Substitutions in a minibinder against a bacterial carbonic anhydrase

The target is a carbonic anhydrase from Pseudomonadota.

Target sequence: MHDCCSHKVAGFSRRQAFGMIALGGGVSLLSTLAPGLARARGHTDMLLLTCMDYRLTEETIAYMDGRGLRDKYDHVVLAGASLGALTDKYPSWGETFWSHLDVAINLHAIHKVMVLDHRDCGAYKVILGANAVDSPDKELAAHTQALHALQKEIKRRHEHLEVELGLMALDGKVQEIA

Starting binder sequence: VNPDDLNPELNEYQNRKLRFTRLRDELRKKYRAEAAARGELTPEADQAIRIQVKREIMEILDAEDAAAAQ

Predicted starting complex, target first:
Amino acid sequence: MHDCCSHKVAGFSRRQAFGMIALGGGVSLLSTLAPGLARARGHTDMLLLTCMDYRLTEETIAYMDGRGLRDKYDHVVLAGASLGALTDKYPSWGETFWSHLDVAINLHAIHKVMVLDHRDCGAYKVILGANAVDSPDKELAAHTQALHALQKEIKRRHEHLEVELGLMALDGKVQEIA
Amino acid sequence: VNPDDLNPELNEYQNRKLRFTRLRDELRKKYRAEAAARGELTPEADQAIRIQVKREIMEILDAEDAAAAQ
């Protein structure tokens, strides 16, 4: 009796749908026969946390596509990514990340979080000071520290989640952080 | 190297990232505008532009690094 595939978006279980099918099989027929389109819960495996930096939006999508992850992740975008989720300077940023992670767990049954920081991050400069990230080694160390701290806190709150960590350079190349 | 693209208060590493960013934005804007003017800015052309710009930036920066080492 309950037809979860009949969300108002698709409009199913109506006798009037037969009239539309008779008029033109191509208009709605495949849509009405594709119950998966009405599934309200997503089919993502993971949540991706990245920074808001405009230079890397396309590179991030290309990276995920190249890994076969198109349509497989929820995307949370937060200034400073790992550091943004942790910083005491902006506690509401962390609250937003954790509440969105809870949504992804509860609605999409994700089993993984990927945290992808990037080099030349403005939020790192603002929060830690430009001198804290003014060489490649200091920058890597600062990102590694924040990524590991967020990984630890994710595992503390949600022991079942796998956590992957990365650092994207401005050219889009990703260094995995163990 | 255009001196106006450098910030004298930044070190060499910081300036290289600043220059990378300025070149990226400049070259992508130029090539996208040229393709759009020809009616040829498709998603595939845009991807090719991004790849080309990345390669050109690395060539420019590598050439500038080599010149500065002389």
């Amino acid at each position: 009796m309950h037809d979860c595939c009949s969300h108002k978006v698709a409009g199913f279980s109506r006798r009037q749908a037969f009239g539309m099918i008779a008029l033109g099989g191509g208009v709605s027929l495949l849509s009405t026969l594709a119950p998966g389109l009405a599934r309200a819960r997503g089919h993502t495996d993971m949540l991706l946390l990245t920074c808001m930096d405009y230079r890397l939006t396309e590179e991030t999508i290309a990276y995920m596509d190249g890994r076969g992850l198109r349509d497989k992740y929820d995307h949370v975008v937060l200034a400073g990514a790992s550091l943004g989720a942790l910083t005491d300077k902006y506690p509401s940023w962390g609250e937003t990340f954790w509440s969105h992670l809870d949504v992804a767990i509860n609605l999409h049954a994700i089993h993984k979080v990927m945290v992808l920081d990037h080099r030349d991050c403005g939020a790192y400069k603002v929060i830690l000071g430009a001198n804290a990230v003014d060489s490649p080694d200091k920058e890597l160390a600062a990102h590694t520290q924040a990524l590991h701290a967020l990984q630890k806190e994710i595992k503390r709150r949600h022991e079942h989640l796998e956590v992957e960590l990365g650092l994207m350079a401005l050219d889009g190349k990703v260094q995995e952080i163990a | 190297v255009n001196p106006d693209d450098l910030n004298p208060e930044l070190n060499e590493y910081q300036n290289r990232k600043l220059r990378f960013t300025r070149l990226r934005d400049e070259l992508r804007k130029k090539y996208r505008a040229e393709a759009a003017a020809r009616g040829e800015l498709t998603p595939e052309a845009d991807q090719a532009i991004r790849i080309q710009v990345k390669r050109e930036i690395m060539e420019i920066l590598d050439a500038e690094d080599a010149a500065a080492a002389q």

Every structure and effect described here comes from computer modelling of the interface, not from measurement.

The first variant changed lysine 54, in the binder's second helix, to asparagine. The lysine lay against the target's Asp171 and hydrogen-bonded to its backbone. The substitution was expected to enhance affinity, and the variant became the working design. Asparagine kept both contacts, so the gain had no obvious source, though a shorter side chain may cost less flexibility to hold in place.

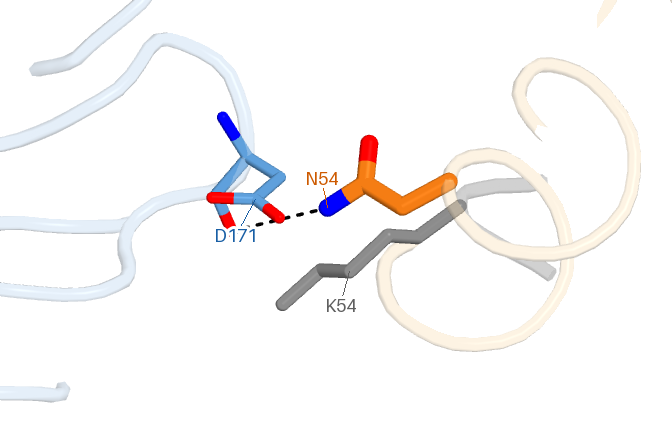
Lysine 54 to asparagine beside target Asp171, with the old side chain gray, the new one orange and target residues blue. Each close-up shows one of several predicted models, with close polar atoms joined by dashes; some don't hold up in repeat predictions, and the text doesn't count them.

Next, binder glutamine 14 to glutamate, in the first helix, was paired with arginine 50 to glutamine, in the second. The old residues rested on target Asp134 and Glu58, respectively. Together they were predicted to boost binding, and both were carried forward. Glu14 added a salt bridge to target Lys125, despite sitting near the like-charged Asp120, while Gln50 touched target Glu58 and Glu59. Binder Asn54 gained a hydrogen bond to Glu59 and binder Met58 reached Asp171, although binder Arg32 lost its salt bridge to Glu58. Neither substitution could be credited alone.

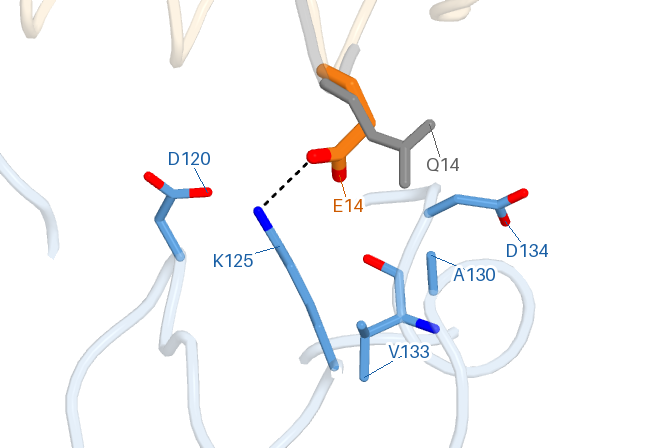
Glutamine 14 to glutamate, with target Asp120, Lys125 and Asp134.

Tyrosine 13 to methionine and phenylalanine 20 to isoleucine replaced two aromatic residues in the binder's first helix. Tyr13 packed against target Ser135, Pro136 and Glu139 and hydrogen-bonded to Arg119 and Glu139; Phe20 covered target Leu170 and Asp171. Predicted binding diminished sharply, and the model could not place the binder reliably. Losing either flat ring might have been responsible.

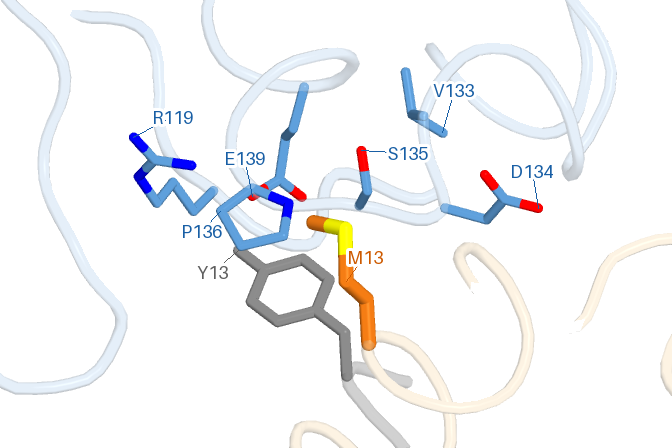
Tyrosine 13 to methionine, overlaid on the earlier pose, with target Arg119, Pro136 and Glu139.

Another variant combined glutamate 14 to glutamine with threonine 21 to serine. Binder Glu14 paired with target Lys125, while Thr21, in the first helix, packed against and hydrogen-bonded to target Arg55. The pair was expected to reduce affinity greatly, and no dependable pose emerged. Since glutamine had been tolerated at position 14 earlier, suspicion fell on the loss of threonine's methyl group, but this was not tested separately.

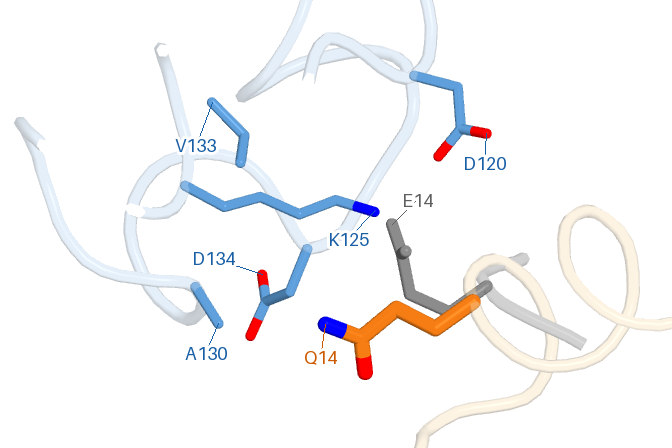
Glutamate 14 to glutamine, with target Asp120, Lys125 and Asp134.

Tyrosine 13 to tryptophan came with glutamate 14 to lysine, altering the binder's contacts around target Pro136, Glu139 and Lys125. This was predicted to diminish binding substantially. The binder shifted: Trp13 hydrogen-bonded to target Asp120 and lay on Gly122 and Lys125, Lys14 found no steady partner, and binder Asn11 lost its bond to the backbone of target Asp134. The larger ring, repulsion between Lys14 and Lys125, or both could have driven the move.

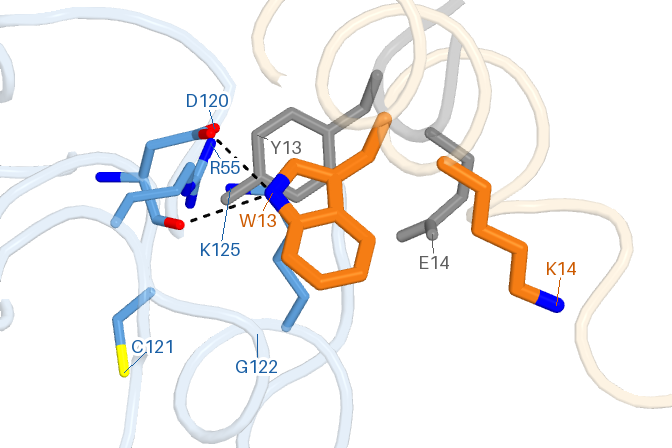
Tyrosine 13 to tryptophan and glutamate 14 to lysine, with the old binder overlaid on the new pose near target Asp120, Gly122 and Lys125.

Binder threonine 21, the partner of target Arg55, was then changed to isoleucine alone. Expected affinity fell steeply. Isoleucine touched Arg55 and Leu170 but could not form the hydrogen bond, and binder Asp25 lost its hold on target Tyr54. Extra hydrophobic contact apparently did not make up for these losses.

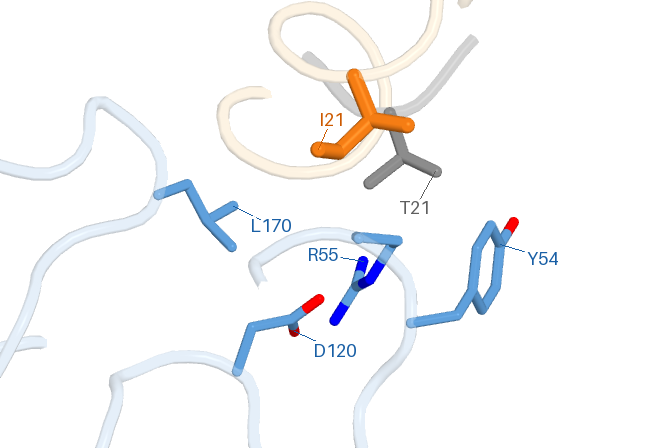
Threonine 21 to isoleucine, with target Tyr54, Arg55 and Leu170.

Arginine 24 to tyrosine, in the binder's first helix, was tried with glutamine 47 to histidine, in the second. Arg24 lay along target Arg55 and hydrogen-bonded to its backbone, whereas Gln47 only grazed target Ala62. The variant was predicted to diminish binding greatly. Tyr24 packed on target Tyr54 and Arg55 without the backbone bond, His47 bonded to target Glu58, and binder Phe20 slipped off Asp171. The missing backbone bond was a plausible cause, though the two effects could not be separated.

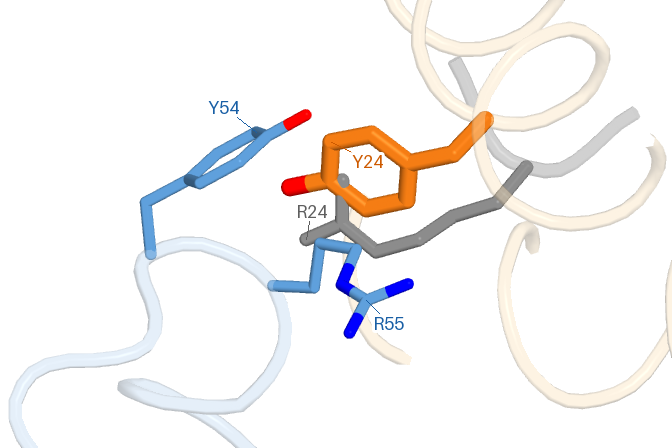
Arginine 24 to tyrosine, with target Tyr54 and Arg55.

Tyrosine 13 to aspartate put a short acid where the binder's ring had met target Ser135, Pro136 and Glu139. A large reduction in affinity was expected, and the binder's placement became uncertain. Aspartate probably offered too little surface for packing, and its charge may have repelled Glu139.

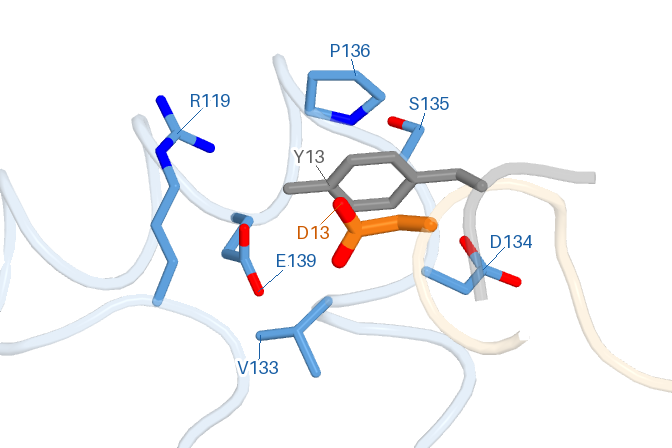
Tyrosine 13 to aspartate, overlaid on the earlier pose, with target Arg119, Pro136 and Glu139.

Lysine 17, in the binder's first helix, was changed to asparagine. It had packed on target Asp120 and Leu170 and formed salt bridges with Asp120 and Glu139, while lying near the positive Lys125. The substitution was predicted to boost binding, and this became the working design. Asn17 kept the packing without either salt bridge; the Glu14 bridge to target Lys125 and the Tyr13 bond to target Arg119 also disappeared. Relief of repulsion from Lys125, or of the cost of shielding a charge from water, may have outweighed those losses.

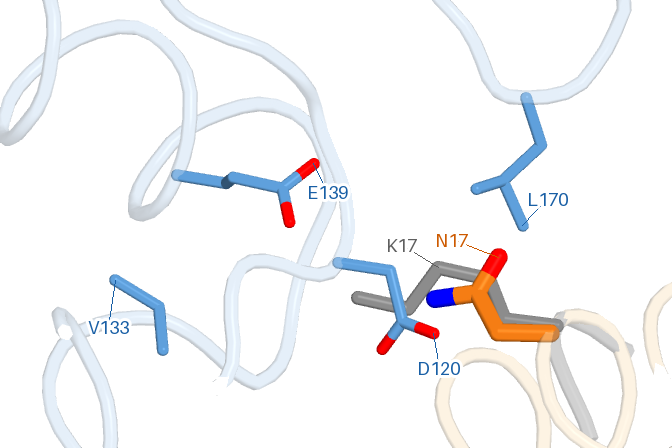
Lysine 17 to asparagine, with target Asp120, Glu139 and Leu170.

That binder asparagine 17, resting on target Asp120 and Leu170, was next changed to histidine. This was expected to reduce affinity markedly. His17 kept both contacts and added a hydrogen bond to Asp120, but binder Phe20 lost target Asp171, Arg24 lost its backbone bond to Arg55, and Arg28 lost its salt bridge to Glu58. The rigid ring seemed to gain a local bond by disturbing contacts along the helix.

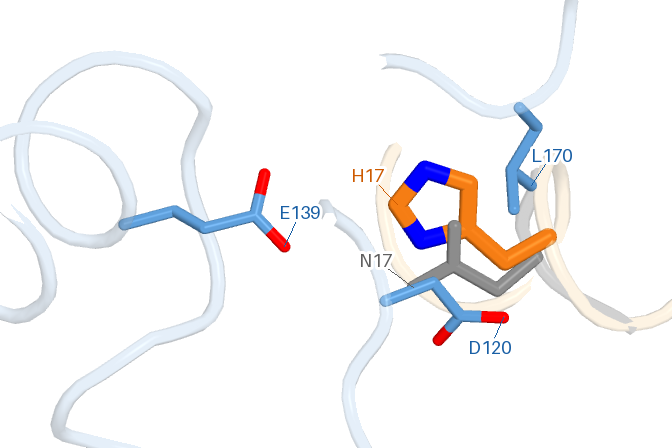
Asparagine 17 to histidine, with the old binder overlaid on the new pose near target Asp120, Glu139 and Leu170.

Tyrosine 13 to glutamine replaced the binder residue that packed around target Pro136 and bonded to Glu139. Predicted binding dropped heavily, with no trustworthy pose. Glutamine is neutral and can hydrogen-bond, so the ring's shape probably mattered, and charge alone was unlikely to explain the aspartate result.

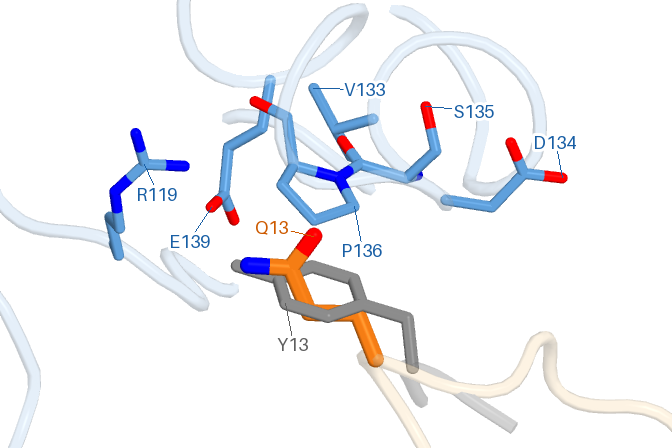
Tyrosine 13 to glutamine, overlaid on the earlier pose, with target Ser135, Pro136 and Glu139.

Binder asparagine 54, which hydrogen-bonded to target Glu59 and the Asp171 backbone, was changed to serine. The variant was expected to reduce affinity, though less severely than the preceding one. Ser54 still touched Asp171 but made neither bond, presumably because it was too short to span the two partners.

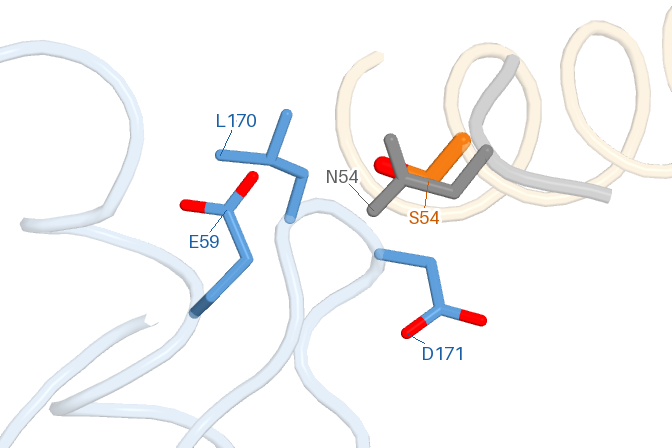
Asparagine 54 to serine, with target Glu59, Leu170 and Asp171.

Arginine 24 to phenylalanine altered the binder's contact with the side chain and backbone of target Arg55. It was predicted to diminish binding drastically, leaving the pose unresolved. Phenylalanine's side chain cannot donate a hydrogen bond, which fitted the reading suggested by tyrosine.

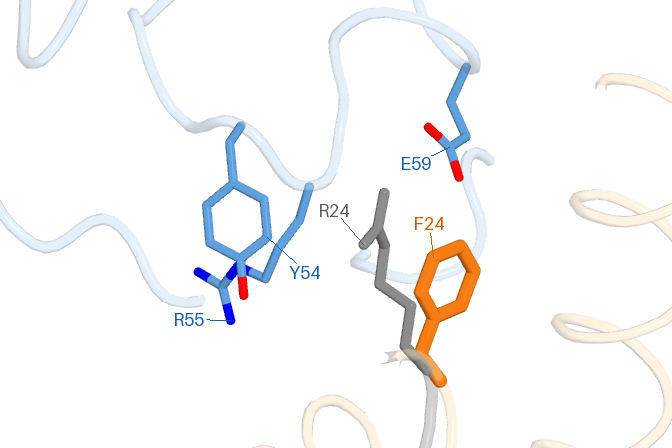
Arginine 24 to phenylalanine, overlaid on the earlier pose, with target Tyr54, Arg55 and Glu59.

Asparagine 54 to glutamate changed the binder residue linking target Glu59 and Asp171. Expected affinity was far lower, and the model settled on no convincing complex. A negative charge between two acidic residues was likely repelled, and a carboxylate cannot replace the amide as a hydrogen-bond donor.

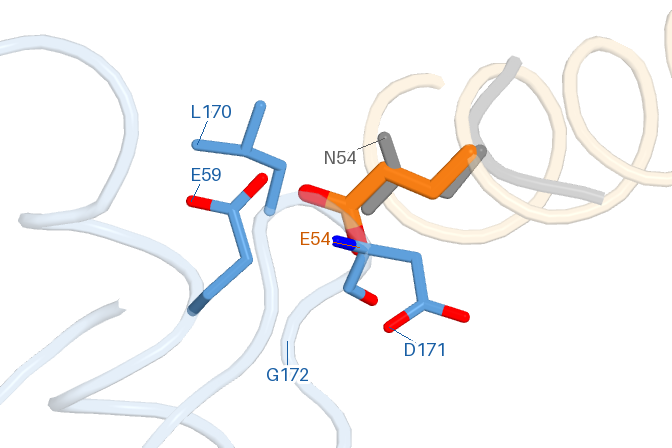
Asparagine 54 to glutamate, overlaid on the earlier pose, with target Glu59 and Asp171.

Binder arginine 24, still bonded to the backbone of target Arg55, was also changed to valine. This was predicted to diminish binding severely, again without a reliable pose. Since small and large replacements both fared poorly, arginine's combination of reach and hydrogen bonding probably mattered more than bulk.

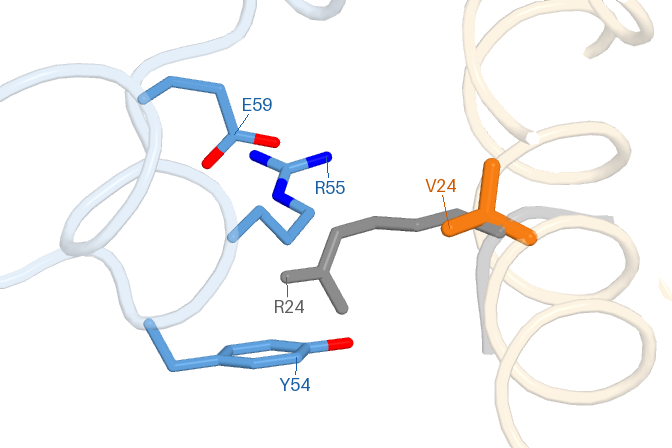
Arginine 24 to valine, overlaid on the earlier pose, with target Tyr54, Arg55 and Glu59.

The best design carried glutamine 14 to glutamate, lysine 17 to asparagine, arginine 50 to glutamine and lysine 54 to asparagine. It was expected to enhance affinity greatly over the start, and its interface was modelled with confidence.

Final binder sequence: VNPDDLNPELNEYENRNLRFTRLRDELRKKYRAEAAARGELTPEADQAIQIQVNREIMEILDAEDAAAAQ

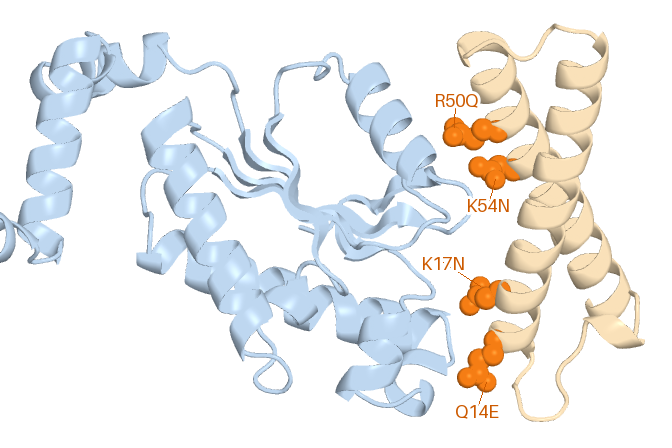
The final complex, with the target pale blue, the binder pale orange and the substituted side chains as orange spheres.

The predictions favored a binder whose first helix carried most of the interface: tyrosine at 13 against target Pro136 and Glu139, a compact neutral amide at 17 against Asp120 and Leu170, and threonine at 21 and arginine at 24 hydrogen-bonding to Arg55. On the second helix, they favored asparagine at 54, linking target Glu59 and Asp171. Glu14 and Gln50 were supported only as a pair, and binder Phe20 was never changed alone. The binder's Asn11, Asp25, Arg28 and Arg32 made polar contacts in the final model but went untested.

The predictions argued against replacing Tyr13 or Arg24, and against histidine at 17, isoleucine at 21, and serine or especially glutamate at 54. Although this target surface was rich in acidic residues, neutral amides were preferred to lysine at both 17 and 54.